The target was an Lsr2 DNA-binding domain-containing protein from Streptomycetaceae.

Target sequence: MPIEVVQQVKVNVDGVTYRGELGDKKVITQLEAKLTAYEKSKTDLDEFLAEHGIQREAASTPASPAPKRNRSAGKPGPDASAVRAWAKGKGMEVNDRGAIPKHIVDAYLKENG

Starting nanobody, numbered sequentially along the chain: QVQLQESGGGLVQSGGSLRLSCAASRNISLYKNMGWYRQAPGNQRELVASIDDGGGTNYVDSVKGRFTISRDIAENTVYLQMNSLNPEDTAVYYCKGLLRLGSFLIDYWGKGTQVTVSS

Structure prediction before any mutation:
Amino acid sequence: MPIEVVQQVKVNVDGVTYRGELGDKKVITQLEAKLTAYEKSKTDLDEFLAEHGIQREAASTPASPAPKRNRSAGKPGPDASAVRAWAKGKGMEVNDRGAIPKHIVDAYLKENG
Amino acid sequence: QVQLQESGGGLVQSGGSLRLSCAASRNISLYKNMGWYRQAPGNQRELVASIDDGGGTNYVDSVKGRFTISRDIAENTVYLQMNSLNPEDTAVYYCKGLLRLGSFLIDYWGKGTQVTVSS
Repeated sequence: MPIEVVQQVKVNVDGVTYRGELGDKKVITQLEAKLTAYEKSKTDLDEFLAEHGIQREAASTPASPAPKRNRSAGKPGPDASAVRAWAKGKGMEVNDRGAIPKHIVDAYLKENG
Repeated sequence: QVQLQESGGGLVQSGGSLRLSCAASRNISLYKNMGWYRQAPGNQRELVASIDDGGGTNYVDSVKGRFTISRDIAENTVYLQMNSLNPEDTAVYYCKGLLRLGSFLIDYWGKGTQVTVSS
């Protein structure tokens, strides 16, 4: 009944990281078999969907809120002096020079856009 | 069926040599990389040496020129040849491997083998 760690394992499945310490040598073999079966099942489903014209819907993923948004190419960004003046009027702390923090620029655009 | 098993540790006098073995139960060509880590009491586990699937090797500076990592694909074994050992090399040595299984990458760590270098 003492648990002896014989193998540490870490694996990522569908973006989720799992880790553990395995005390049963046969569990390692079972883990690999289950991962293989899972992958085959997913592949079989993907092939079935494709075969019958059931298509992936175009992804709109806000998974990263990174600013890859499409901005008008002809529209200039906000004037830094105007943003600073507005921010000071709101009581926000801004430097007199240099880059304006993104949260201040975003707030300006949200209110004045 | 243990995926990675270390052997070859022991007690050795300063200036001596040891060869560690890490036997894999899968074909070692399936590993994206394999390597050796060590942990002395009170310290964090640190990389010692690694070997990738193309045979490229990497070493921590403190062992460069003294330790050699190699592999024998036919024996499914990765070796660490340790020469010119000194007491600061005393640690538990762990084998680590990053196994490709289909689209998955599985990190395996062995249970470790003790290396003790006496003055």

Every structure and outcome here came from a model's calculations, and none was measured in the laboratory.

## Design 1: L101->I + S103->R

Both mutations lay in the binder's CDR3 loop, where it met a target helix. L101 rested against target E32 and L35, and S103 hydrogen-bonded to target E39. The design was predicted to bind more weakly, so the starting nanobody remained the running best. The model could not place the variant reliably, leaving no contacts to explain the loss.

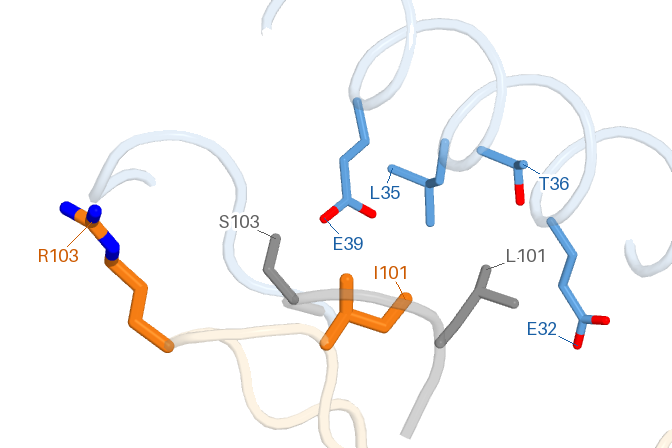
L101->I + S103->R near target E32, L35, T36 and E39, with old side chains gray, new ones orange and target residues blue. Dashes in these pictures mark polar contacts in a single prediction; only those that persist from model to model count as bonds in the text.

## Design 2: L105->T + D107->E

Farther along CDR3, L105 only grazed the target strand from K10 to N12, while D107 held target K10 through backbone pairing, packing and a salt bridge. The result was a predicted loss. T105 and E107 reproduced the old contacts, and the binder's framework residue Q3 traded its hydrogen bond to target E32 for packing against target Q7 and I28. These small changes did not clearly explain the outcome.

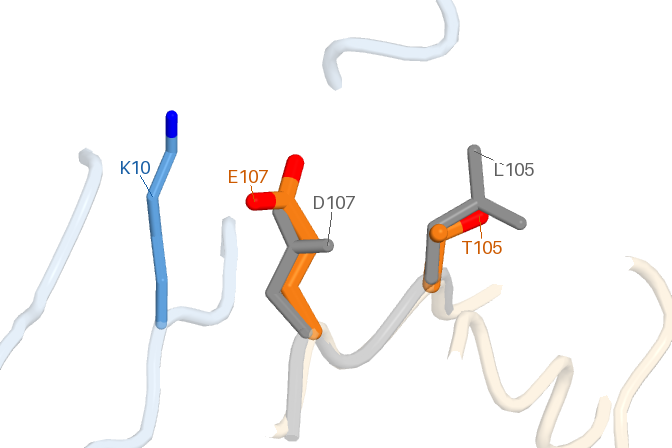
L105->T + D107->E beside target K10.

## Design 3: F104->S + L105->T

The ring of binder F104 lay against target V13, L35 and Y38, and its neighbor L105 made only glancing contact. This design was predicted to bind more tightly and became the running best.

The binder shifted, with S104 packing against and hydrogen-bonding to target E39, and the T105 backbone pairing with that of target N12. Binder L99 now reached target E32 and binder S103 bonded to target K42, although framework residues Q3 and L4 each lost a hydrogen bond. Removing the bulky ring may have let the loop settle against both helix and strand, but neither mutation was tested alone.

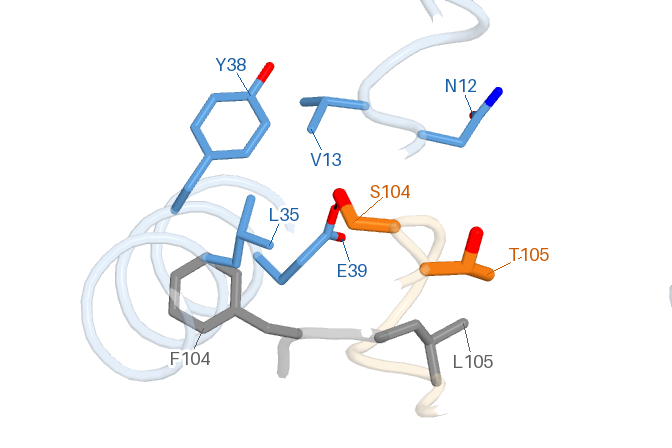
F104->S + L105->T, with the old binder laid onto the new pose, near target N12, V13, L35, Y38 and E39.

## Design 4: T105->I + I106->N + Y108->L

In CDR3, T105 paired with target N12, and I106 sat among the nonpolar target residues V11, L31 and L35. Binder Y108 lay against target Q7, V9 and I28 and hydrogen-bonded to target E32. The modelled interaction got much weaker, and no dependable pose emerged. Asparagine probably suited the nonpolar patch poorly, and leucine lacked both the ring and the hydroxyl of tyrosine.

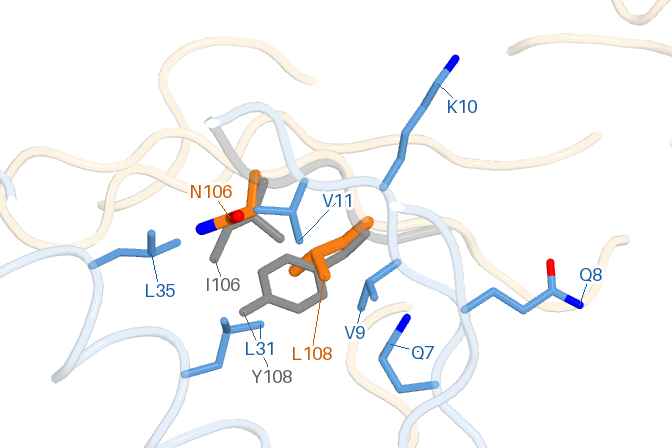
I106->N + Y108->L overlaid on the earlier pose, with target Q7 to V11, L31 and L35.

## Design 5: R100->G + Y108->S

Binder R100, also in CDR3, had no lasting contact with the target, whereas Y108 spanned the target's strand and helix. By the model, this design was far less likely to bind, and its position on the target was uncertain. Serine was presumably too short to replace the tyrosine's packing, though glycine could also have loosened the loop.

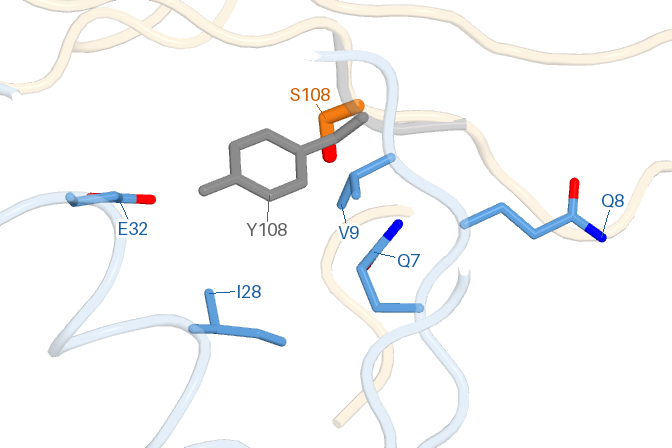
Y108->S overlaid on the earlier pose, with target Q7, Q8, V9, I28 and E32.

## Design 6: L99->S + S104->V + I106->V

In the running best, CDR3 residue L99 leaned on target E32, S104 bonded to target E39, and I106 touched target V11, L31 and L35. A large predicted loss followed, with no trustworthy pose. Each mutation removed something potentially useful: a nonpolar side chain at 99, a hydroxyl at 104 and a methyl group at 106. Their separate costs could not be told apart.

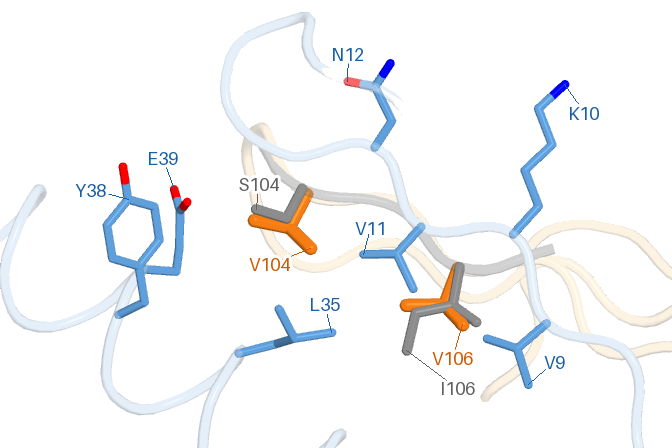
S104->V + I106->V near target V9 to N12, L35, Y38 and E39.

## Design 7: L101->H + T105->L

Binder L101 touched target E32 and L35, and T105 bonded to target N12 through its backbone. Together the mutations were predicted to be damaging.

H101 kept the packing and added a hydrogen bond to target T36, while L105 kept the backbone pairing. The pose moved, however. Binder Y108 gained packing against target E32 as binder L99 lost it, and binder I106 left target L31. The added hydrogen bond apparently did not make up for the disturbed fit.

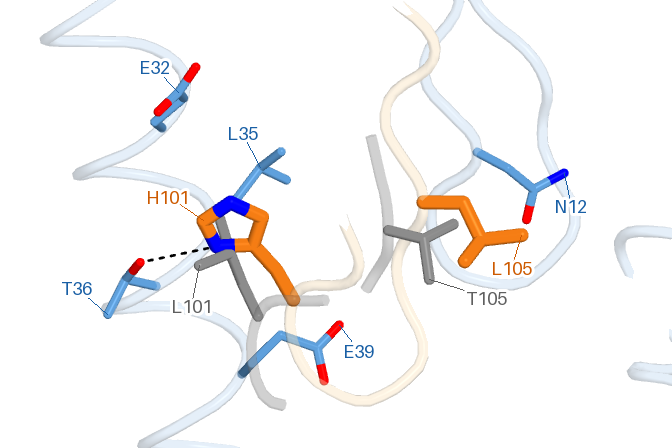
L101->H + T105->L near target N12, E32, L35, T36 and E39.

## Design 8: R100->Y + G102->R + S103->D

Within CDR3, R100 had no stable partner, G102 brushed target E39, and S103 hydrogen-bonded to target E39 and K42. The design was predicted to bind much more weakly. In a shifted pose, Y100 still had no partner and R102 lay against E39, while D103 lost the serine's bonds and put a negative charge near that same glutamate. Repulsion between the two acids was a likely contributor.

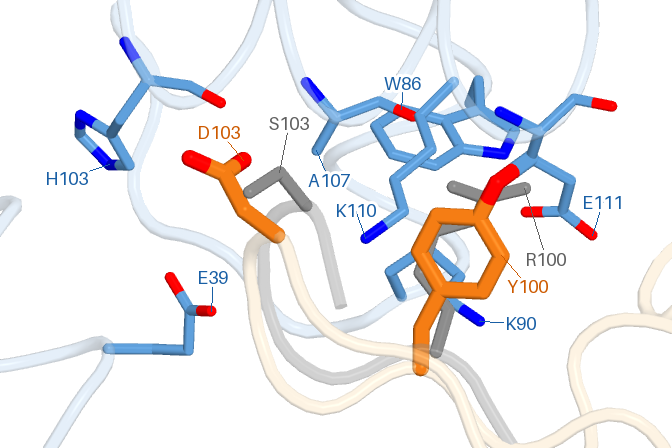
R100->Y + S103->D, with the old binder laid onto the new pose and target residues including E39, W86 and K90.

## Design 9: S103->R + D107->E

Binder S103 bonded to target E39 and K42. D107 still paired with and lay against target K10, but in the running best it lacked its original salt bridge. The modelled interaction got stronger, and both mutations were carried forward.

R103 kept the backbone bond to E39 and formed a salt bridge with target D46, despite lying near the positive K42. E107 restored the salt bridge to K10. The longer side chains plausibly reached opposite charges more easily. Each mutation had earlier been part of a predicted loss, which suggested that its value depended on the surrounding loop.

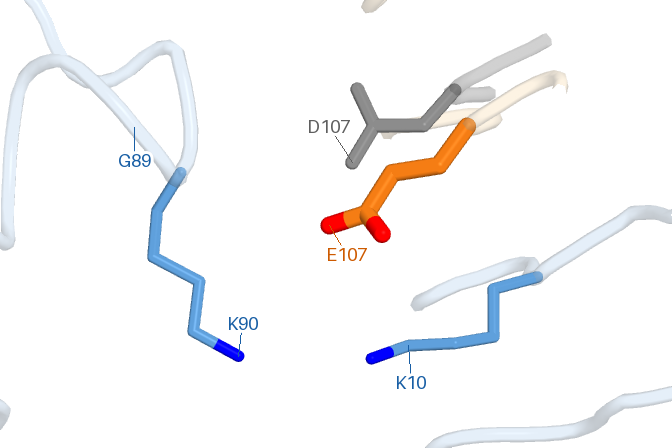
D107->E with target K10, G89 and K90.

## Design 10: L99->A + R103->S

Binder L99 rested on target E32, and R103 formed the salt bridge with target D46. Shortening both was predicted to be very damaging. A99 had no steady contact, and S103 regained its hydrogen bonds to target E39 and K42 but gave up D46. Because serine had served at 103 in an earlier running best, the size of the loss hinted that the leucine mattered too.

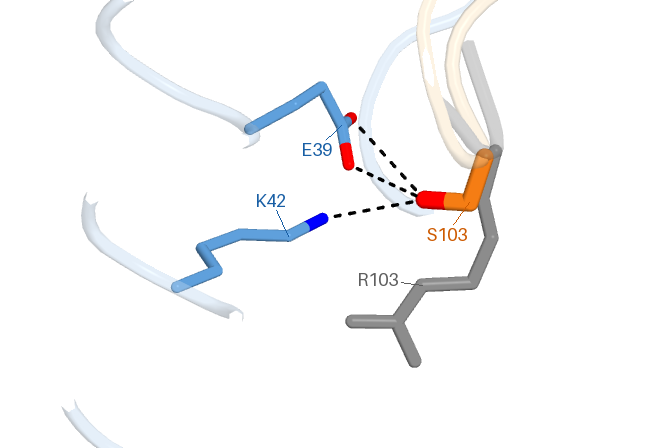
R103->S, with the old binder laid onto the new pose, beside target E39 and K42.

## Design 11: N33->D + R100->T

Neither N33 in the binder's CDR1 nor R100 in CDR3 touched the target consistently. The mutations were predicted to be tolerated, leaving binding about the same, and were not carried forward. D33 and T100 also made no lasting contacts, which probably explained why a more negative charge here mattered so little.

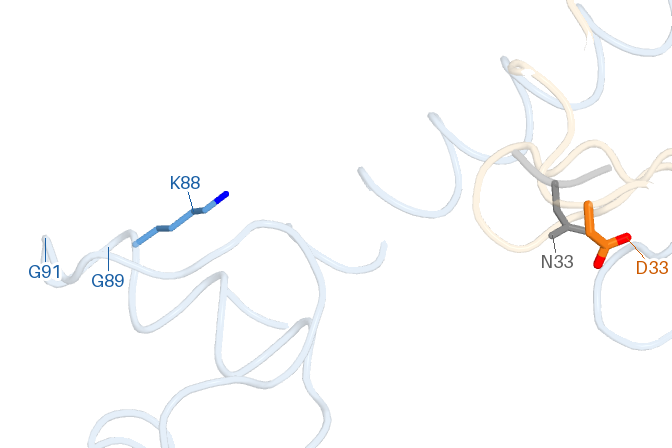
N33->D with target K88, G89 and G91.

## Design 12: R103->L + S104->A

Binder R103 paired its charge with target D46, and S104 held target E39 through both backbone and side chain. The model rated this design less likely to bind than the running best. L103 retained only the backbone bond to E39, and A104 touched target V13 and E39 without hydrogen bonds. Nonpolar contact seemed a poor substitute for polar bonds on this charged stretch of helix.

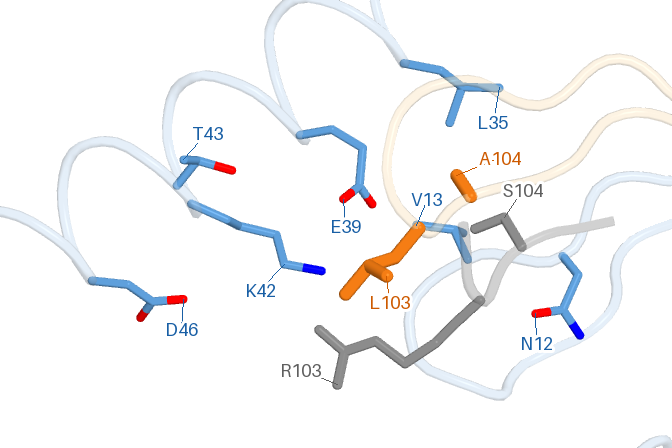
R103->L + S104->A near target V13, E39, K42 and D46.

## Design 13: R100->N + S104->R + I106->D

Binder R100 had no regular contact, S104 bonded to target E39, and I106 now lay against target V11, L31, E32 and L35. The predicted loss was large, and the model settled on no reliable pose. Aspartate at 106 would have put a charge into a mostly nonpolar patch, beside an acid. Arginine may also have been too bulky at 104, even with a glutamate nearby.

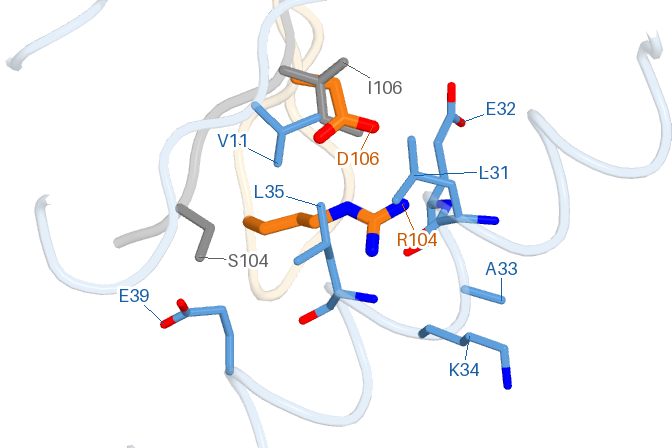
S104->R + I106->D overlaid on the earlier pose, near target V11, L31, E32, L35 and E39.

## Design 14: N33->T + Y108->R

Binder N33 lacked a steady partner, while Y108 covered target Q7, V9 and I28 and bonded to target E32. This design was predicted to bind far more weakly and could not be placed with confidence. Position 33 had accepted a different mutation, so losing the tyrosine was the likelier cause. Arginine could in principle pair with E32, but probably could not reproduce the ring's fit.

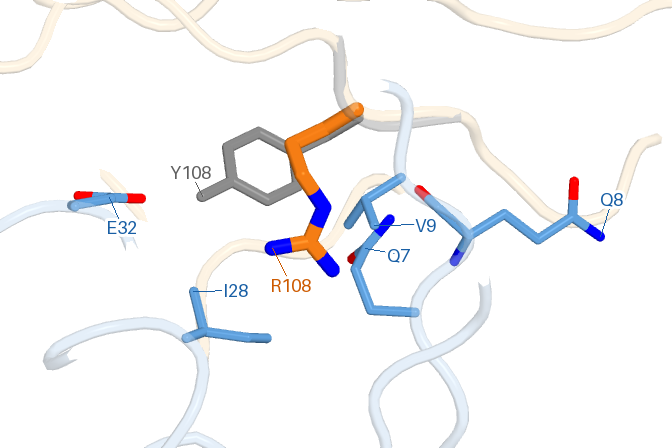
Y108->R overlaid on the earlier pose, with target Q7, Q8, V9, I28 and E32.

## Design 15: L30->D + R100->H + L101->I

The binder's L30, in CDR1, and R100 made no persistent contacts, and L101 lay against target E32 and L35. The combination was predicted to be advantageous and became the running best.

I101 kept both contacts and added target T36, while binder I106 lost its contact with E32. D30 and H100 found no stable partners. The branched isoleucine may have fitted the helix better in this version of the loop, though it had been part of a predicted loss in design 1. Indirect effects of the other two mutations could not be excluded.

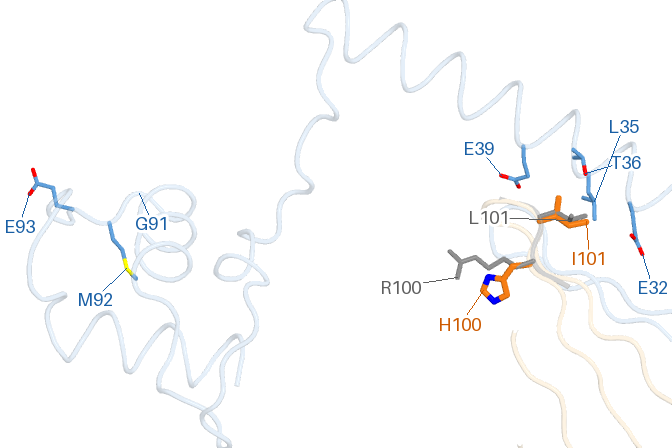
R100->H + L101->I with target E32, L35, T36, E39 and G91 to E93.

## Design 16: L99->G + I101->T + E107->D

Binder L99 and I101 rested on the target helix around E32, and E107 formed a salt bridge with target K10. The modelled interaction became much weaker, with no credible pose to inspect. Glycine and threonine offered less nonpolar surface to the helix, and the shorter aspartate may have fallen short of K10.

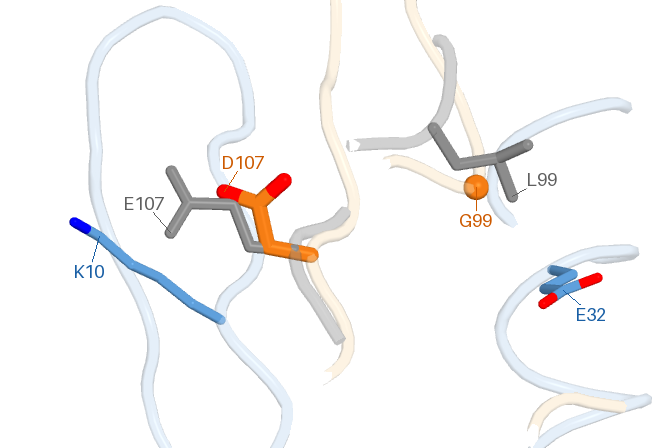
L99->G + E107->D beside target K10 and E32.

## Design 17: S104->R + Y108->E

Binder S104 hydrogen-bonded to target E39, and Y108 bonded to target E32 while lying over target Q7, V9 and I28. By the model, the variant was much less likely to bind, and its placement was unresolved. Glutamate at 108 would have removed the ring and faced a like charge on E32, while arginine may have crowded position 104.

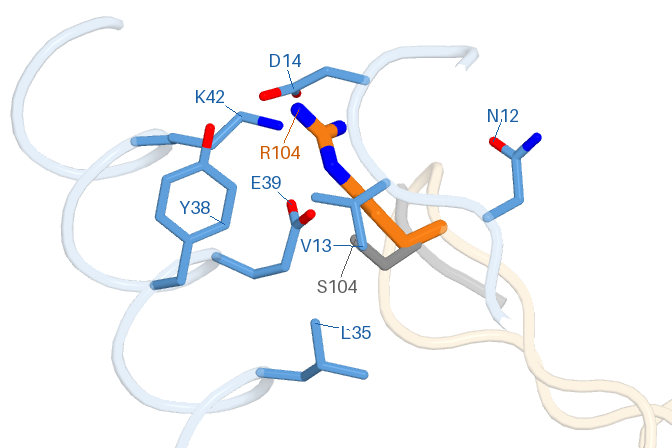
S104->R overlaid on the earlier pose, near target V13, L35, Y38, E39 and K42.

## The overall best and what the predictions favored

Design 15 was the best overall, carrying L30->D + R100->H + L101->I + S103->R + F104->S + L105->T + D107->E. It was predicted to bind far more tightly than the starting nanobody, although the model was only moderately confident of its interface.

Final sequence: QVQLQESGGGLVQSGGSLRLSCAASRNISDYKNMGWYRQAPGNQRELVASIDDGGGTNYVDSVKGRFTISRDIAENTVYLQMNSLNPEDTAVYYCKGLLHIGRSTIEYWGKGTQVTVSS

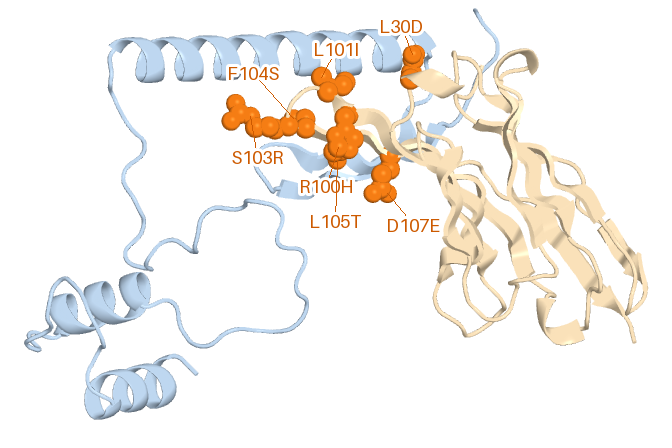
The whole final complex, with the target pale blue, the binder pale orange and the side chains that differ from the start as orange spheres.

The predictions favored a CDR3 that paired with the target's strand while laying side chains against the neighboring helix. Binder T105, E107 and framework W109 made backbone bonds to target N12, K10 and Q8, respectively. Binder V2 and Q3 added packing, and CDR1 residue R26 formed a salt bridge with target E32.

At the center, the model preferred nonpolar bulk: leucine at binder position 99, isoleucine or leucine at 101, and isoleucine at 106 against target V11, L31 and L35. Tyrosine at 108 supplied both ring packing and a hydrogen bond to target E32. Around these, it favored a small serine at 104 for target E39, arginine at 103 for target D46, and glutamate at 107 for target K10. The two long charged residues joined a predicted gain only after positions 104 and 105 had changed. Binder positions 30, 33 and 100 appeared more permissive.

The predictions argued against replacing binder Y108, making L99 or I106 smaller or polar, putting an acid at 103 near target E39, or exchanging S104 for a bulky or nonpolar residue. Every design combined mutations, so these preferences for single positions remained inferences.